User: The target is a glutaredoxin domain-containing protein from Bacillales.

Target sequence: MQKVTLYTQPQCPPCEIVKRFFKANDIQFNEINIKEDLSSQEYMIKTLESYSTPTVLINDQDVVRGYNLEALAEKLNISCD

Starting nanobody: EVQLLESGGGLVQPGGSLRLSCAASGFPFKLYAMSWVRQAPGKGPEWVSGINVFGDLTYYADSVKGRFTISRDNSKNTLYLQMNSLRAEDTAVYYCARDPWESFGGGPDYRGQGTLVTVSS

Predicted starting complex, target first:
């Protein structure tokens, strides 16, 4: 069972696409809105070294920074056919 | 290597219709938003239409809205542009383009060789 954390903010259309991608591929994820959780915003910036949403943390180890469905599919083993 | 191959262009009378196709290969087509861009003789490129990765959200330039329909078939790695009610000002080379940001960012990152559409009496 993999752990997937998606960092989002309001008014983020690419974030909505990522959420839809995860749901369509049965990927369970925790969503963190960085405008509602300033500690998580700080973690995203300082620890994950990511300065924009969406940001996806996989298994507390792999970080996908920005909008990149190809990288997400690869790291989550989603078939691209 | 990324390949985008447009087809379906040709000579058509005003008011006529054409359907453009774009065969994509060398990348996971279903993970990329796609668009059509055209370039009329002596002019700069003009964005025409875009479609999201799922195929259910479509976008059009005002100049073509109501006349053109973008679509995709992810099982065939193919992008389409149905062009109806064609006008002389639609004469251009039409390019299939890969657009990782849809309408939200820096635009297409790769485009094909293009197919010529000529609308003339």
């Amino acid at each position: 069972m993999q752990k997937v954390t998606l960092y989002t903010q309001p008014q983020c259309p690419p974030c909505e696409i990522v959420k839809r991608f995860f749901k369509a591929n049965d990927i369970q994820f925790n969503e963190i809105n960085i405008k509602e959780d300033l500690s998580s915003q700080e973690y995203m910036i300082k620890t994950l070294e990511s300065y924009s949403t969406p940001t996806v943390l996989i298994n507390d180890q792999d970080v996908v920074r920005g909008y990149n469905l190809e990288a997400l599919a690869e790291k989550l083993n989603i078939s691209c056919d | 290597e990324v390949q985008l191959l447009e087809s379906g262009g040709g000579l058509v009378q005003p008011g006529g219709s054409l359907r453009l196709s774009c065969a994509a290969s060398g990348f996971p087509f279903k993970l990329y938003a796609m668009s059509w861009v055209r370039q009329a003789p002596g002019k700069g490129p003009e964005w025409v239409s875009g479609i999201n990765v799922f195929g259910d959200l479509t976008y059009y330039a005002d100049s073509v809205k109501g006349r053109f329909t973008i679509s995709r078939d992810n099982s065939k790695n193919t992008l389409y542009l149905q062009m109806n009610s064609l006008r002389a000002e639609d004469t251009a080379v039409y390019y299939c383009a890969r657009d990782p940001w849809e309408s939200f960012g820096g635009g297409p990152d790769y485009r094909g060789q293009g197919t010529l559409v000529t609308v003339s009496s």

Reply: Every structure and binding outcome here is predicted, and none comes from measurement.

User: With the nanobody numbered sequentially, is its CDR3 substitution E102Y tolerated without loss of affinity?

Reply: Yes, and predicted affinity even improves. The starting nanobody has no reliable placement, whereas the mutant settles with Y102 against the target's P13, P14, I17 and Y67. An aromatic ring probably suits this largely nonpolar patch better than a carboxylate does. This becomes the current lead.

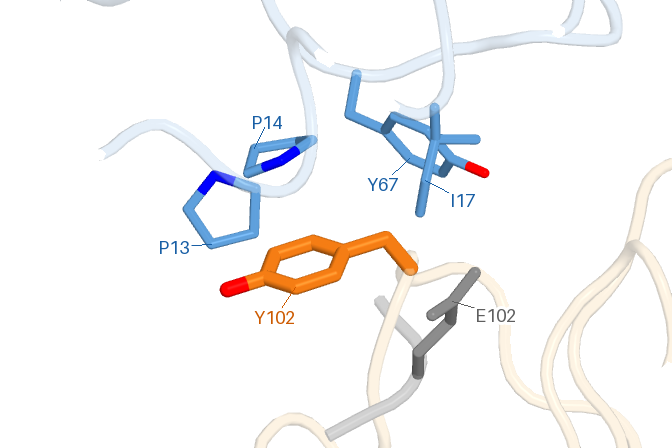
E102Y beside target P13, P14, I17 and Y67, with the old side chain gray, the new one orange and target residues blue. Each close-up shows one of several predicted models, with close polar atoms joined by dashes; a bond that most other predictions lack is treated as absent in the text.

User: Is the N52H mutant, in CDR2, a stronger binder than the current lead?

Reply: No, it is predicted to be weaker, so N52 stays. N52 has no stable contact, while H52 rests on target I17. Binder F54 shifts from target I17 to F21, and binder W101 and F104 pick up target Y67 and P13, respectively. However, Y102 loses the target's P13 and P14, which may outweigh those gains.

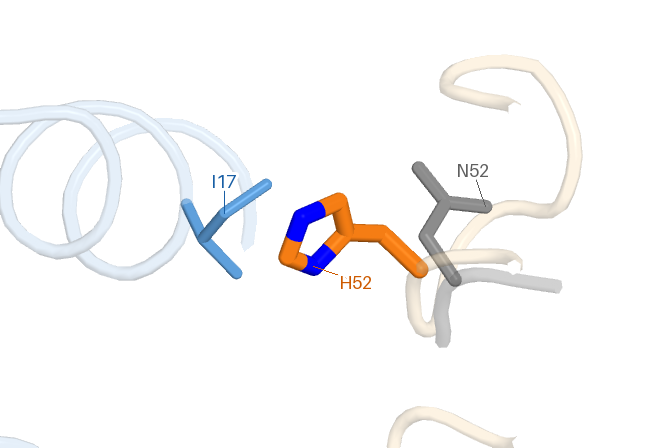
N52H beside target I17.

User: Can a mutant combining D99Q, W101G and P108F in CDR3 out-bind the current lead?

Reply: Yes, the predictions say it can, and all three substitutions carry forward. Positions 99 and 108 make no lasting target contact before or after, and 101 only grazes target Y67 either way. The contacts don't explain the gain, and no single substitution can take the credit.

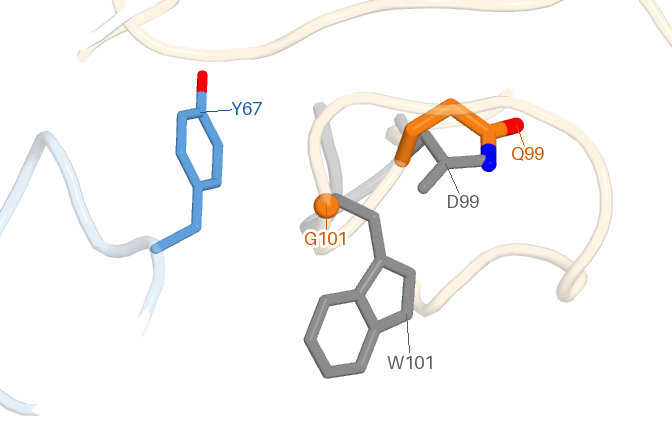
W101G and D99Q, with target Y67.

User: Consider D56Y in CDR2. Does it raise, lower or preserve binding?

Reply: It lowers predicted binding sharply. D56 forms a salt bridge with target R20, and with tyrosine there the nanobody has no convincing placement. A bulky neutral ring cannot supply that charge pairing, which is the likely problem.

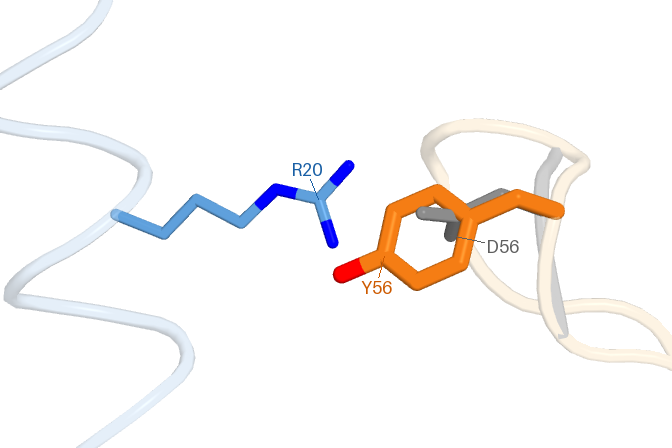
D56Y overlaid on the current lead's pose, with target R20.

User: Is the CDR3 reversion Y102E tolerated without loss of affinity?

Reply: No, predicted affinity drops. Y102 covers target P13, P14, I17 and Y67, but E102 keeps only I17, and binder Y32 also stops packing against target E70. This supports the idea that the patch prefers a broad ring, and Y102 stays.

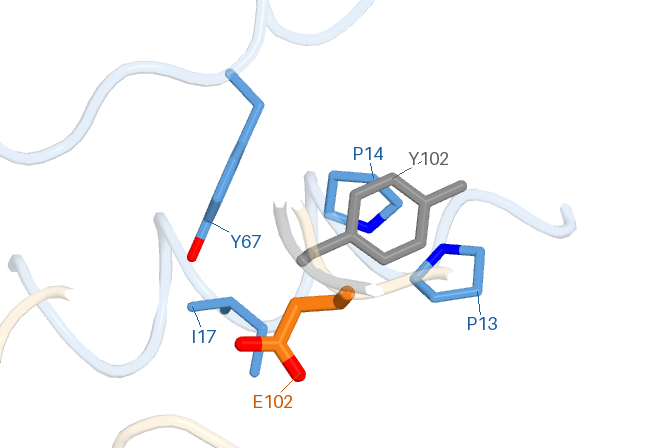
Y102E beside target P13, P14, I17 and Y67.

User: Does F54S, in CDR2, make a stronger binder than the current lead?

Reply: No, it is predicted to be far weaker. F54 lies against target I17 and R20, while the serine mutant finds no dependable binding position. Small, polar serine probably cannot replace the ring's packing against isoleucine and the long arginine side chain.

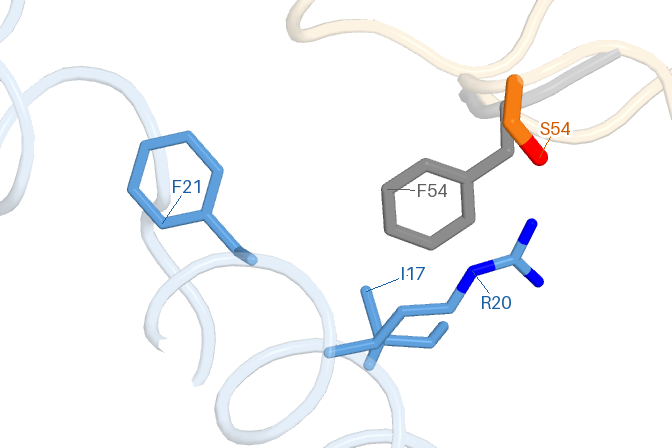
F54S overlaid on the current lead's pose, with target I17, R20 and F21.

User: Can a mutant with L57E in CDR2, plus Q99D and G101W in CDR3, out-bind the current lead?

Reply: No, its predicted binding falls short, and none of the three is kept. E57 brushes target R20, whereas L57 has no stable contact. Position 99 still doesn't engage the target, and 101 still just skims target Y67. These small differences don't account for the loss or single out a cause.

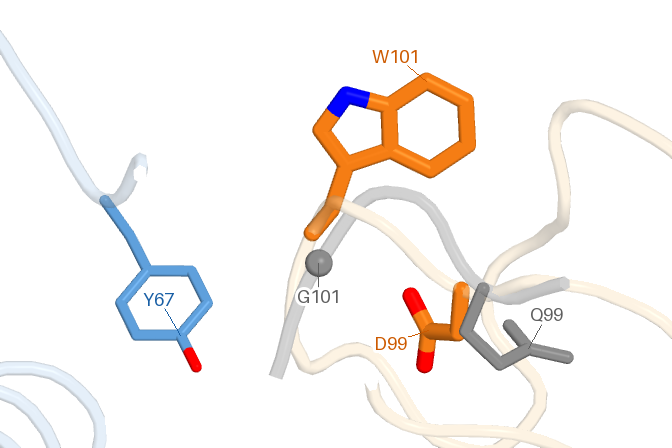
G101W and Q99D, with target Y67.

User: Consider K30E in CDR1. Does binding rise, fall or hold?

Reply: Predicted binding falls steeply. K30 hydrogen-bonds to the backbone of target S79 and lies against C80, but the mutant cannot be placed with confidence. Glutamate cannot donate that hydrogen bond, and the target's nearby D81 may repel it.

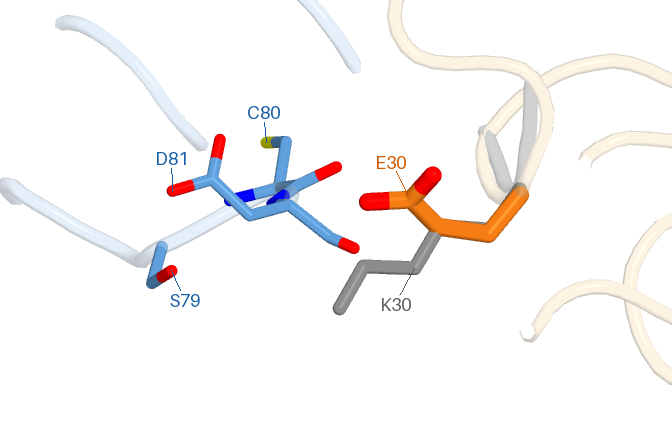
K30E overlaid on the current lead's pose, with target S79, C80 and D81.

User: Is Y32V, also in CDR1, tolerated without loss of affinity?

Reply: No, a large loss is predicted. Y32 both packs against target E70 and hydrogen-bonds to it, and no reliable complex emerges with valine. The shorter side chain has no hydroxyl, so it probably gives up both roles.

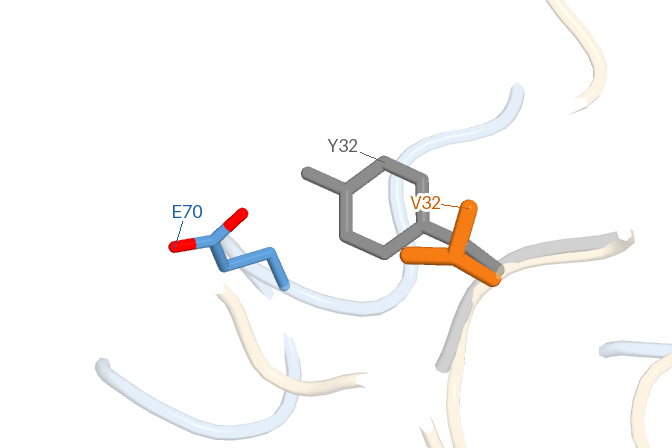
Y32V overlaid on the current lead's pose, with target E70.

User: Is a mutant with P28R, D56Q and G101W, one in each CDR, stronger than the current lead?

Reply: No, it is predicted to be much weaker, with no trustworthy placement. In the current lead, P28 sits against target E70 and C80, D56 pairs with target R20, and G101 grazes target Y67. Losing the salt bridge is a plausible contributor, given D56Y, but the three effects cannot be separated.

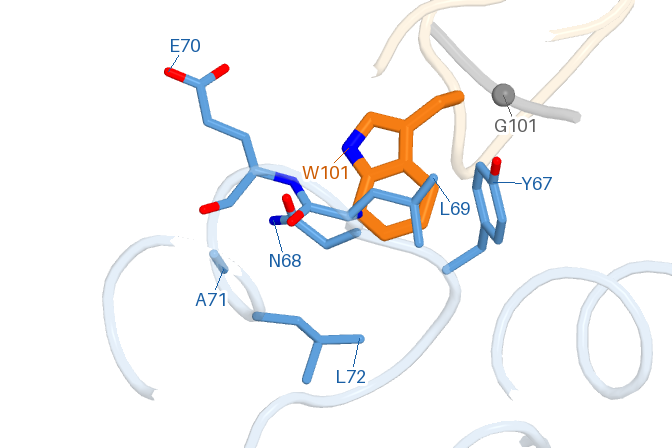
G101W overlaid on the current lead's pose, with target Y67 through L72.

User: Can the CDR2 mutant D56E out-bind the current lead?

Reply: No, it falls far short in the predictions. Glutamate keeps the charge that D56 offers target R20, yet the mutant has no well-defined binding position. Charge alone seems insufficient, and the salt bridge may depend on aspartate's shorter reach.

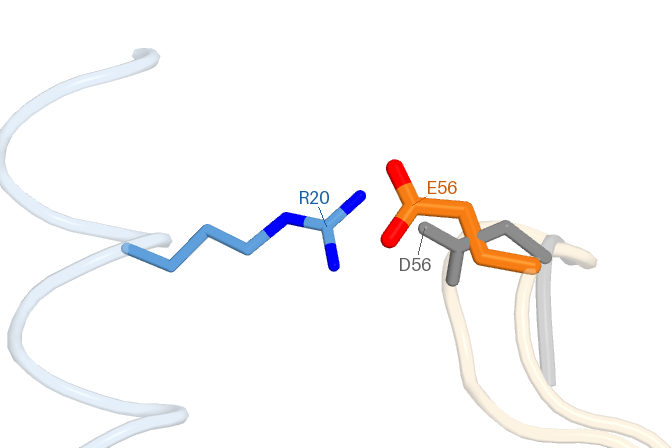
D56E overlaid on the current lead's pose, with target R20.

User: Consider F54R in CDR2. Does it raise, lower or preserve binding?

Reply: It greatly lowers predicted binding. The packing of F54 against target I17 and R20 gives way to an uncertain placement. Arginine is large, but brings positive charge close to R20. Together with F54S, this suggests that the site needs nonpolar bulk.

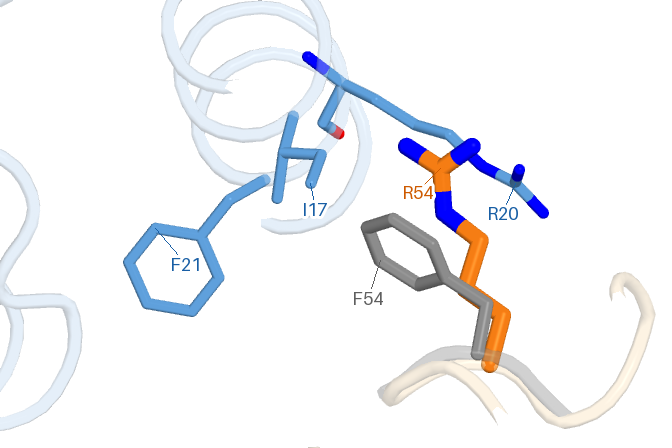
F54R overlaid on the current lead's pose, with target I17, R20 and F21.

User: Is N52H in CDR2 tolerated on the current lead as it now stands?

Reply: Yes, and predicted affinity even improves, so H52 is kept. N52 lightly touches target R20, while H52 has no stable contact. Binder F54 again trades target I17 for F21, but this time Y102 keeps its proline contacts. The two backgrounds differ by D99Q, W101G and P108F, so the altered CDR3 may accommodate histidine better.

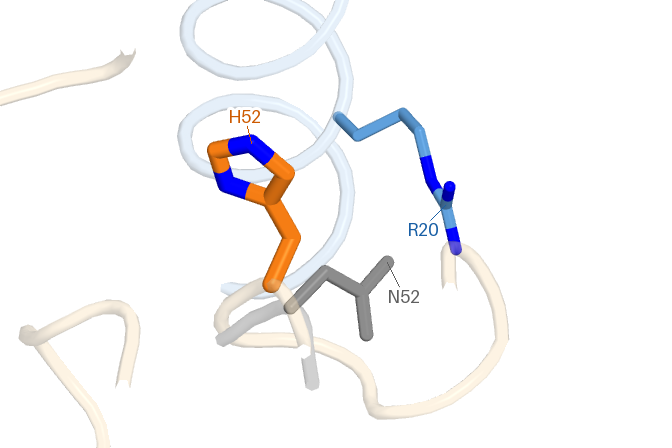
N52H with target R20.

User: Is the CDR2 mutant L57D a stronger binder than the current lead?

Reply: Yes, it is predicted to be stronger and becomes the current lead. L57 only brushes target I17, and D57 makes no lasting contact, so direct contacts don't explain the gain. Longer-range attraction to target R20 is possible, though the earlier L57E, mixed with other substitutions in a losing mutant, cannot confirm it.

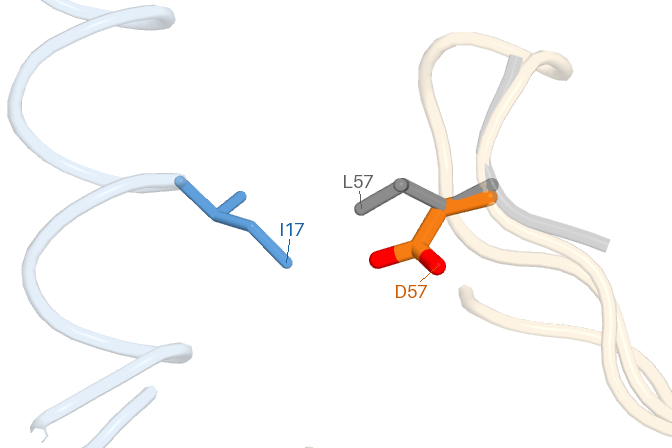
L57D with target I17.

User: Can the CDR1 mutant P28H out-bind the current lead?

Reply: No, the predictions show roughly a tie, so P28 stays. Proline contacts target E70 and C80, while histidine keeps only C80. Packing against E70 from this position therefore appears dispensable.

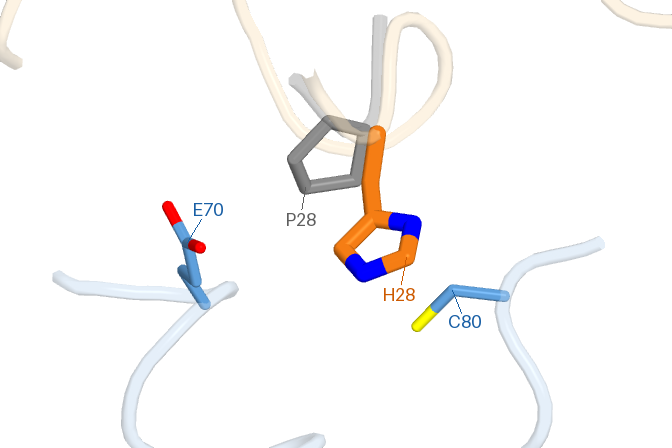
P28H with target E70 and C80.

User: Consider D56P in CDR2. Does binding rise, fall or hold?

Reply: Predicted binding falls heavily, and the mutant has no credible placement. Proline removes the charge that pairs D56 with target R20 and may also distort the loop. D56 stays.

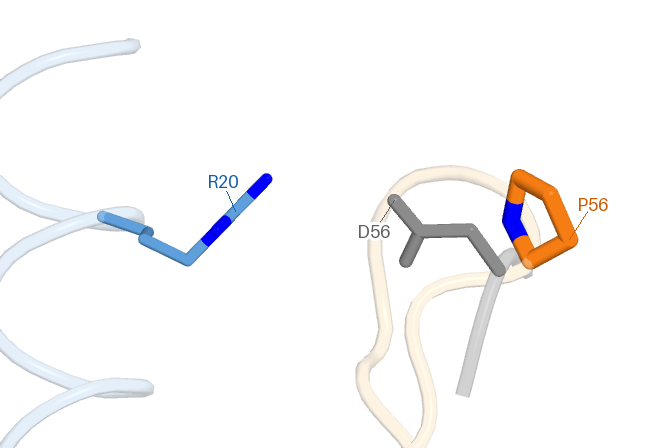
D56P with target R20.

User: Which design is best overall?

Reply: It is the one carrying N52H, L57D, D99Q, W101G, E102Y and P108F: EVQLLESGGGLVQPGGSLRLSCAASGFPFKLYAMSWVRQAPGKGPEWVSGIHVFGDDTYYADSVKGRFTISRDNSKNTLYLQMNSLRAEDTAVYYCARQPGYSFGGGFDYRGQGTLVTVSS

Its interface is confidently modelled, and it is predicted to bind far better than the starting nanobody.

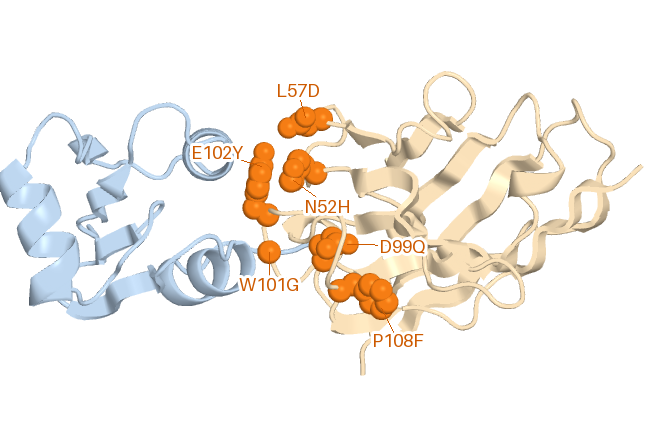
The whole final complex, with the target pale blue, the binder pale orange and side chains that differ from the start as orange spheres.

User: What does this target want from a binder?

Reply: The predictions favor nonpolar packing supported by well-placed polar contacts. In CDR3, they favor aromatic Y102 over the target's P13, P14, I17 and Y67. In CDR2, they favor the ring of F54 against target R20 and F21, and specifically aspartate at 56 for the salt bridge to R20. In CDR1, they favor Y32 hydrogen-bonding to target E70, and K30 lying against target C80.

In the final model, binder L31 also meets target F21, L69, E70 and C80, and binder V53 meets L69, though neither is tested by substitution. H52 rests on target I17 there, but its benefit depends on the surrounding sequence. Aspartate is preferred to leucine at 57, and Q99, G101 and F108 help as a group, all without clear contact explanations. Position 28 accepts proline or histidine.

The predictions argue against glutamate at binder positions 30 or 102, valine at 32, small polar or positive side chains at 54, and replacing D56, even with glutamate.